Scientist: The target is a bacterial HEPN domain-containing protein: MDELVDYRLDSAKEKLESAKILLDNEHYKDSIGRSYYAIFSAVRAVLAKDAVDFAKHAGVISYFQREYIKTGIFDKKYSTYLQEAFQIRNNCDYNDFYIVAKADAEEQYARAVEYYDAVKMYLTQGK

The starting minibinder is: MMTEDELFNKIYNIMFKGVDTMTDEEWEEAIKFVEEDGGDFDAMMEEWEEELDELLRELLGDR

Here is the predicted structure of the unmutated complex.
């Protein structure tokens, strides 16, 4: 169980590193996508601590919302970050007219870093 | 038969609106739906990740 938690945290960290590379190379939409999946990987690391996994993307998010956001374990801003990261990622993929500025990608990257740090702090406090 | 737009909207609401609006019983039914019928949603999500992996490989060389 601790091995899976660590694996998913490392996966989130790798996605943050990739998001930064994409951002620095002016691939803003792609950086946003990787930032979203860094957040998602961090959420999966939290679920691994509970020995919980879902086959589908929405199961993971729904469980995290109900067990970690609604309960106050994580601040409600992390629900907002998750929802907004999903929305902007979705617009980048499916709306040909969606315009992405560098500042949008920078904001999503910074939020993903904050998300990762909060999750890592939670998971490393023990119990 | 549900359209792709209808599936997306239903799953979106489960992920982001259900936490404040669903009873435990409604959530269990929603999760059953997601696990049984949400595969096309996940396929859409995965398609983009494969394209990103290719781009990163090109940017980083032989990673």
């Amino acid at each position: 169980m601790d091995e899976l938690v660590d694996y998913r945290l490392d996966s989130a960290k790798e996605k943050l590193e990739s998001a930064k590379i994409l951002l620095d190379n002016e691939h803003y939409k792609d950086s946003i996508g990787r930032s979203y999946y860094a957040i998602f990987s961090a959420v999966r690391a939290v679920l691994a601590k509970d020995a919980v996994d879902f086959a589908k993307h929405a199961g993971v998010i729904s469980y995290f919302q109900r067990e970690y956001i609604k309960t106050g374990i994580f601040d409600k801003k992390y629900s907002t970050y998750l929802q907004e990261a999903f929305q902007i990622r979705n617009n980048c993929d499916y709306n040909d007219f969606y315009i992405v500025a560098k500042a949008d990608a920078e904001e999503q990257y910074a939020r993903a870093v904050e998300y990762y740090d909060a999750v890592k702090m939670y998971l490393t406090q023990g119990k | 038969m549900m359209t792709e737009d209808e599936l997306f909207n239903k799953i979106y609401n489960i992920m982001f609106k259900g936490v404040d609006t669903m009873t435990d019983e409604e959530w269990e039914e929603a999760i059953k739906f997601v696990e049984e019928d949400g595969g096309d949603f996940d396929a859409m999500m995965e398609e983009w990740e494969e394209e990103l992996d290719e781009l990163l490989r090109e940017l980083l060389g032989d990673r």

Colleague: All structures and binding outcomes here are computer predictions, not measurements.

Scientist: The first candidate has isoleucine in place of Thr21 in the binder's first helix and, in its second, alanine in place of Lys32, lysine in place of Glu47 and glycine in place of Leu52. What happens?

Colleague: Only Leu52 has steady target contacts, with Asp30, Gly33 and Arg34. The modelled interaction gets far weaker than with the starting design, which remains our reference. The binder cannot be placed reliably, and no single change can be blamed.

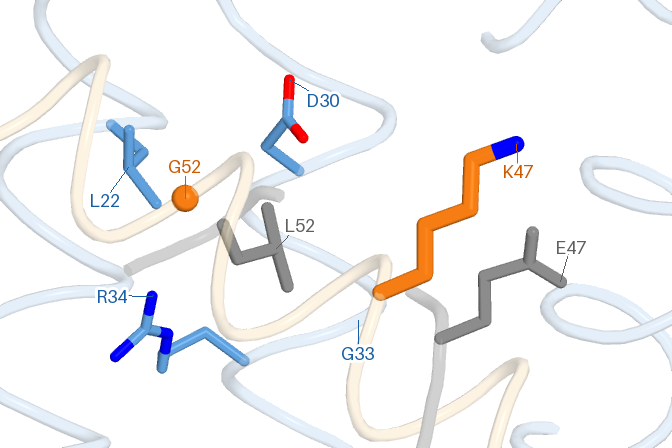
Glycine in place of Leu52 and lysine in place of Glu47, with old side chains gray, new ones orange, and target Leu22, Asp30, Gly33 and Arg34 blue. Only one of the repeated predictions is pictured each time, with dashes for its possible hydrogen bonds; the text follows the consensus of the predictions, so the two can differ.

Scientist: What about glycine in place of Leu52 alone?

Colleague: Without that leucine against target Asp30, Gly33 and Arg34, predicted binding is about the same. Glycine only grazes Asp30 and Arg34, while binder Glu49 gains a backbone hydrogen bond to Arg34. The leucine seems dispensable, so the previous loss probably involves the other changes.

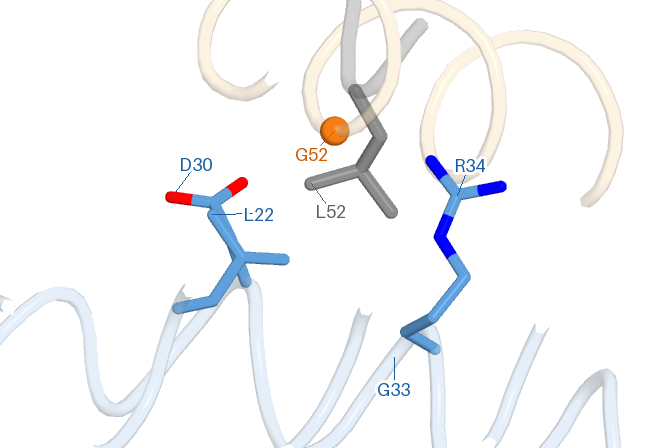
Glycine in place of Leu52, with target Leu22, Asp30, Gly33 and Arg34.

Scientist: And isoleucine in place of Val19, in the first helix?

Colleague: Valine rests against target Gln65, Arg66 and Lys70. The modelled interaction holds level. Isoleucine trades Arg66 for target Ile69, suggesting that either branched, nonpolar side chain suits this patch.

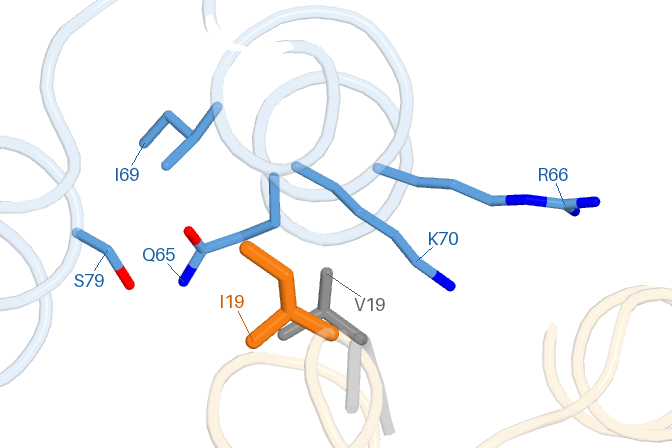
Isoleucine in place of Val19, with target Gln65, Arg66, Ile69 and Lys70.

Scientist: What does glutamine in place of Leu59 do?

Colleague: This leucine, late in the second helix, meets target Asn25 and His27. Predicted binding is essentially unchanged. Glutamine just brushes His27, and binder Leu55 loses that histidine, so this packing probably contributes little.

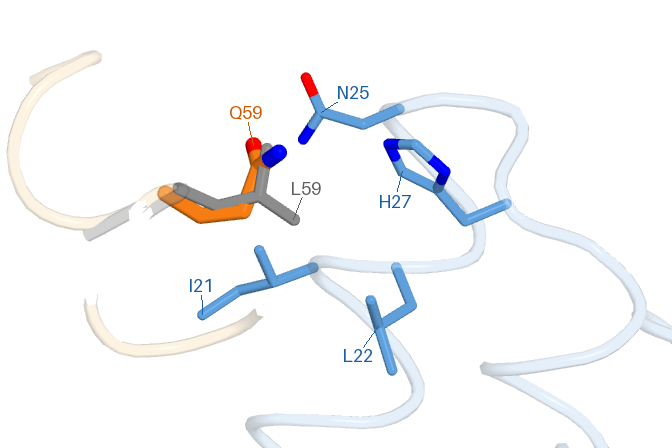
Glutamine in place of Leu59, with target Ile21, Leu22, Asn25 and His27.

Scientist: How about threonine in place of Phe16, in the first helix?

Colleague: The ring lies among target Ile61, Leu82, Gln83 and Phe86. The modelled interaction becomes much weaker, and no dependable bound arrangement emerges. Small, polar threonine presumably cannot cover this largely hydrophobic surface as phenylalanine does.

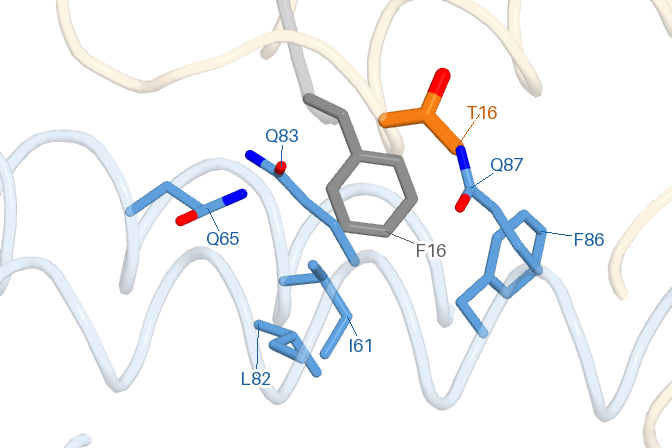
Threonine in place of Phe16, with target Ile61, Leu82, Gln83 and Phe86.

Scientist: And glycine in place of Phe41, in the second helix?

Colleague: Phe41 sits against the rings of target His57 and Phe86. This candidate weakens the modelled interaction. Glycine makes no lasting contact, and binder Met45 also loses Phe86. Lost aromatic packing is a likely cause, though glycine may also loosen the helix.

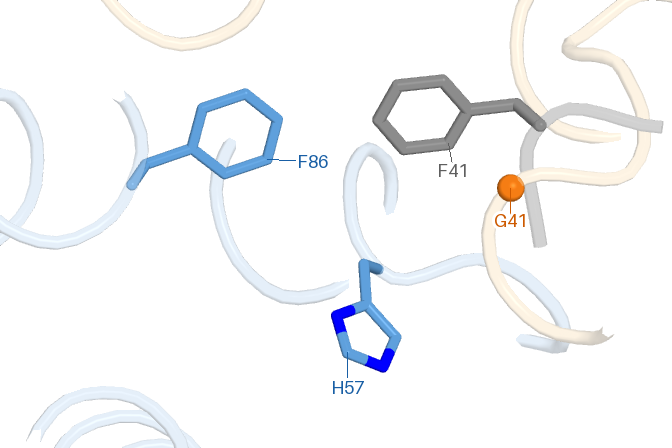
Glycine in place of Phe41, with target His57 and Phe86.

Scientist: What comes of glutamine in place of Trp27, early in that helix?

Colleague: Tryptophan spans target Ser62, Tyr63 and Arg66. The modelled interaction gets weaker. Glutamine keeps only Arg66, which loses its salt bridge to binder Asp24 and its backbone hydrogen bond with binder Met22. Asp24 pairs with target Lys70 instead. The broad ring may both cover this surface and position the arginine for its partners.

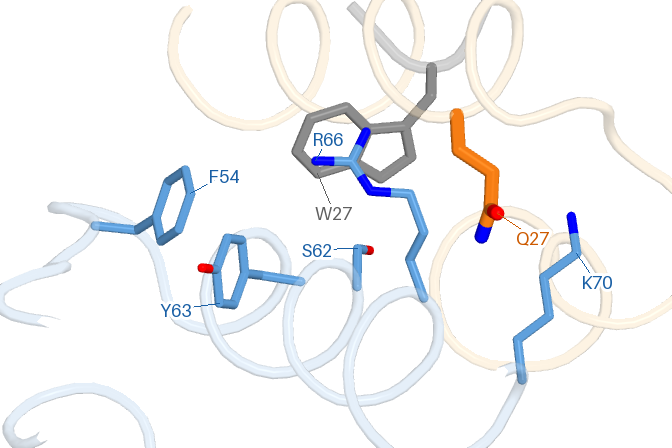
Glutamine in place of Trp27, with target Ser62, Tyr63, Arg66 and Lys70.

Scientist: What about valine in place of Leu60?

Colleague: Leu60 touches target Ile21 from the far end of the second helix. There is no real difference in predicted binding. Valine still reaches Ile21, so a shorter nonpolar side chain apparently suffices.

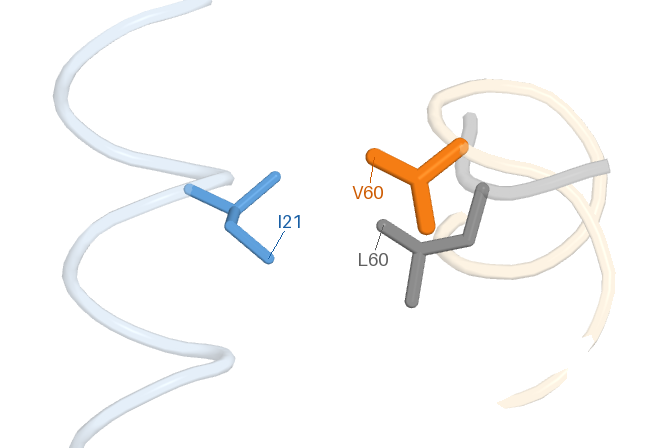
Valine in place of Leu60, with target Ile21.

Scientist: And tyrosine in place of Ile31, in the second helix?

Colleague: Isoleucine leans on target Phe54. The modelled interaction is about as strong as before, so the starting design is still the reference. Tyrosine contacts target Ser62, Tyr63 and Arg66 instead, while binder Trp27 loses Tyr63. The gains and losses may cancel.

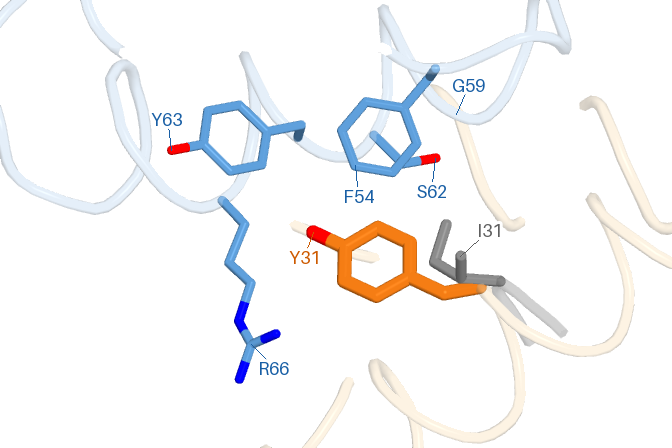
Tyrosine in place of Ile31, with target Phe54, Ser62, Tyr63 and Arg66.

Scientist: How does threonine in place of Ile14 fare?

Colleague: This first-helix residue makes a backbone hydrogen bond to target Ser62. The modelled interaction weakens. Threonine preserves the bond, although binder Phe41 loses target His57. The local contact doesn't explain the result; perhaps isoleucine supports the binder's own fold.

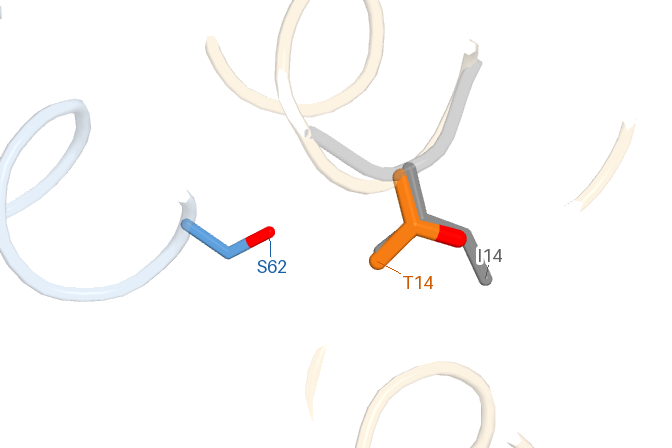
Threonine in place of Ile14, with target Ser62.

Scientist: What about isoleucine in place of Leu55, in the second helix?

Colleague: Leucine lies against target Leu22, His27 and Asp30. The modelled interaction gets stronger, and this candidate becomes the reference. Here isoleucine retains only Asp30, and binder Trp48 loses target Gly33, so the contacts leave the gain unexplained.

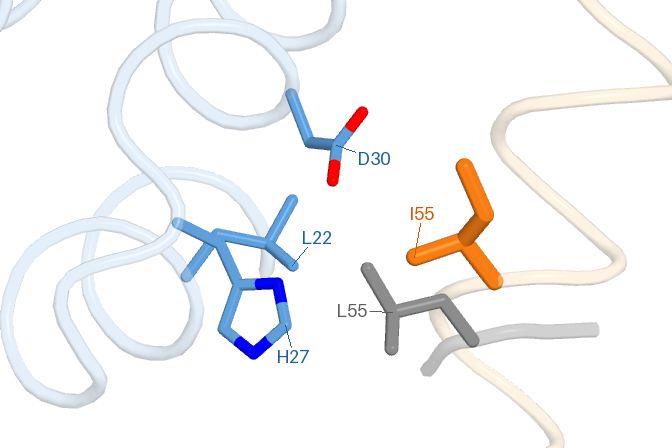
Isoleucine in place of Leu55, with target Leu22, His27 and Asp30.

Scientist: Suppose the binder has arginine in place of Asp5 and methionine in place of Phe41?

Colleague: Asp5, in the first helix, has no steady target partner, and Phe41 now touches target Phe86. Together the changes weaken the modelled interaction. Arginine finds no partner either, and methionine still meets Phe86, but binder Met45 loses target Tyr37. A preference for a ring at position 41 would fit the glycine result too, though neither change is isolated here.

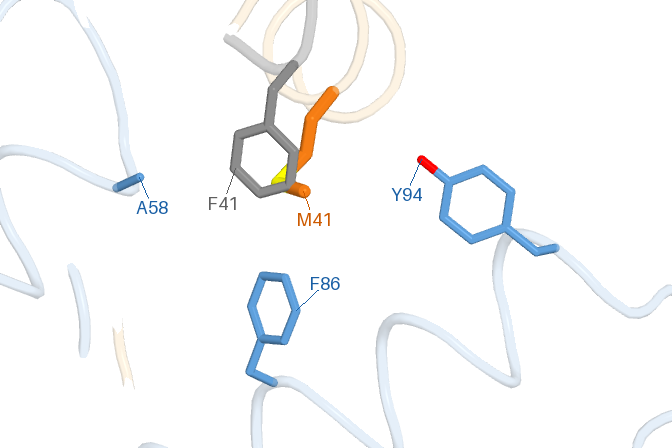
Methionine in place of Phe41, with target Ala58, Phe86 and Tyr94.

Scientist: And lysine in place of Ile55?

Colleague: The isoleucine contacts target Asp30. Predicted binding stays about level, and the reference keeps isoleucine. Lysine forms a salt bridge with Asp30, while binder Leu59 loses target Asn25. Charge pairing seems able to substitute for packing here without adding to it.

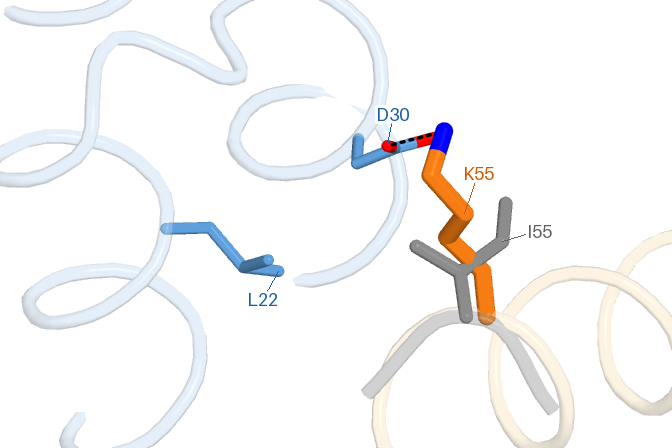
Lysine in place of Ile55, with target Leu22 and Asp30.

Scientist: What happens with tyrosine in place of Ile31 and tyrosine in place of Asp37, both in the second helix?

Colleague: Ile31 touches target Phe54, while Asp37 has no regular target contact. The modelled interaction strengthens, and both changes enter the reference. Tyr31 covers target Phe54, Ser62, Tyr63 and Arg66, and binder Glu28 gains a salt bridge to Arg66. The binder's Tyr37 makes no steady contact. Wider coverage may help, but Tyr31 alone is neutral in the starting design, so neither tyrosine can take sole credit.

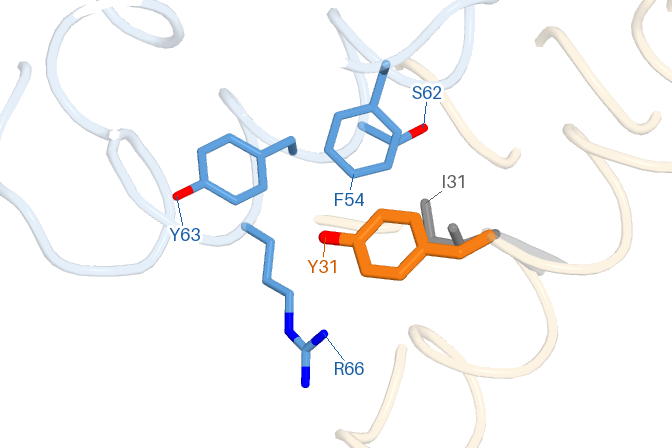
Tyrosine in place of Ile31, with target Phe54, Ser62, Tyr63 and Arg66.

Scientist: How about isoleucine in place of Val19, aspartate in place of Glu35, arginine in place of Glu47 and glycine in place of Leu52?

Colleague: Val19 now meets target Gln65, Ile69 and Lys70. In the second helix, Glu35 has a salt bridge and backbone hydrogen bond to target Lys56, Glu47 has no steady partner, and Leu52 touches target Asp30, Gly33 and Tyr37. The result is a stronger modelled interaction, and all four changes carry forward.

Ile19 adds target Lys76, Asp35 keeps only the backbone bond, and Gly52 scarcely reaches the target. Arg47 forms a salt bridge with target Asp93, though it also approaches the target's like-charged Arg89. Binder Trp48 shifts its packing toward target Phe86 and Asn90. The new salt bridge may contribute, since the changes at 19 and 52 are each neutral in the starting design, but its effect isn't isolated.

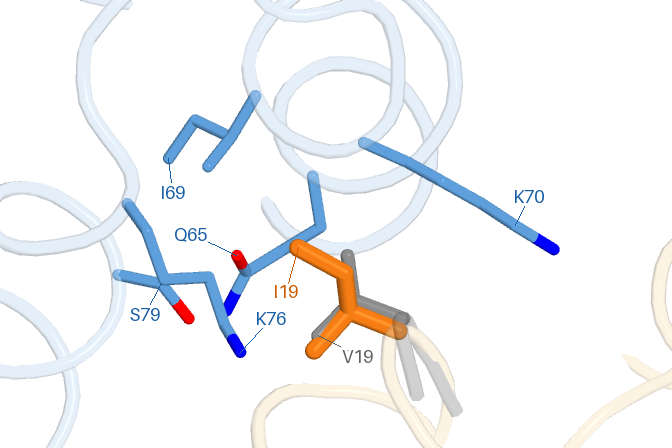
Isoleucine in place of Val19, with target Gln65, Ile69, Lys70 and Lys76.

Scientist: And phenylalanine in place of Met22, with isoleucine in place of Tyr31?

Colleague: Met22, in the loop between the helices, skims target Lys70, and Tyr31 lies across target Phe54, Ser62 and Tyr63. The modelled interaction comes out weaker, so neither change is kept. Phe22 makes a backbone hydrogen bond to Lys70, but Ile31 reaches only Phe54, and binder Glu28 loses its bridge to target Arg66. That fits a useful role for tyrosine in this setting, though the loop change could also be responsible.

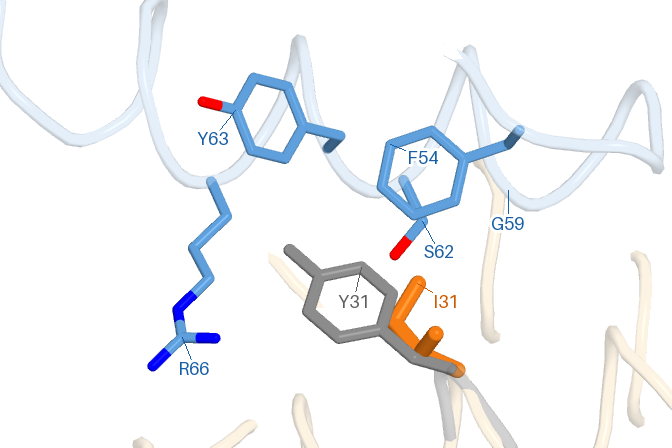
Isoleucine in place of Tyr31, with target Phe54, Ser62, Tyr63 and Arg66.

Scientist: What does alanine in place of Val34 do?

Colleague: This second-helix valine sits on target Ala58. The modelled interaction gets far weaker. Alanine still touches Ala58, so the contacts don't account for so large a drop. Valine's extra bulk may fill space beside that small target residue.

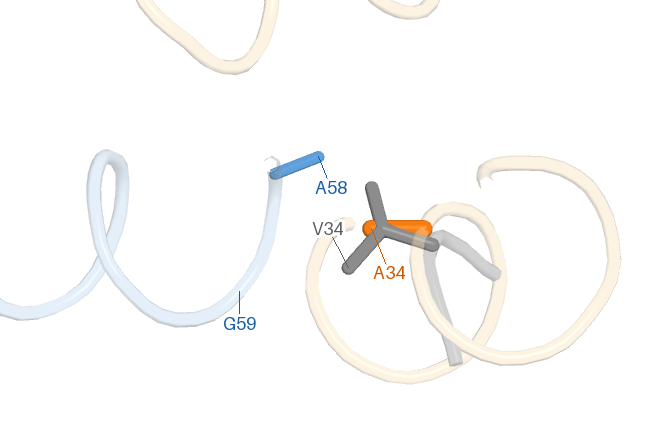
Alanine in place of Val34, with target Ala58 and Gly59.

Scientist: Which design comes out best overall?

Colleague: The reference carrying Ile19, Tyr31, Asp35, Tyr37, Arg47, Gly52 and Ile55. Its modelled interaction is far stronger than the starting design's, and its interface is predicted with confidence. Its sequence is: MMTEDELFNKIYNIMFKGIDTMTDEEWEEAYKFVDEYGGDFDAMMERWEEEGDEILRELLGDR

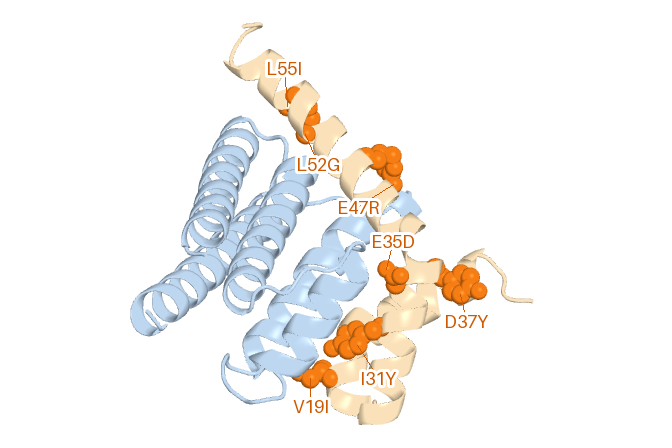
The whole final complex, with the target pale blue, the binder pale orange and side chains that differ from the start as orange spheres.

Scientist: So what does this target want from a binder?

Colleague: The predictions favor aromatic and nonpolar side chains at the main contacts: binder Phe16 against target Ile61, Leu82 and Phe86, binder Phe41 against that same Phe86, binder Trp27 over target Ser62 and Arg66, and binder Val34 on target Ala58. They also favor isoleucine over threonine at binder position 14, and isoleucine over leucine at 55, where lysine paired with target Asp30 does about as well as isoleucine.

Binder Tyr31 across target Phe54 and Tyr63, and binder Arg47 beside target Asp93, are favored only as parts of combinations. The best design also pairs its acidic Asp24 and Glu28 with target Arg66, though their contributions are untested. Binder positions 19, 52, 59 and 60 tolerate the changes tried. For predicted binding, avoid smaller or more polar side chains in place of the binder's Ile14, Trp27 and Phe41, and above all Phe16 and Val34.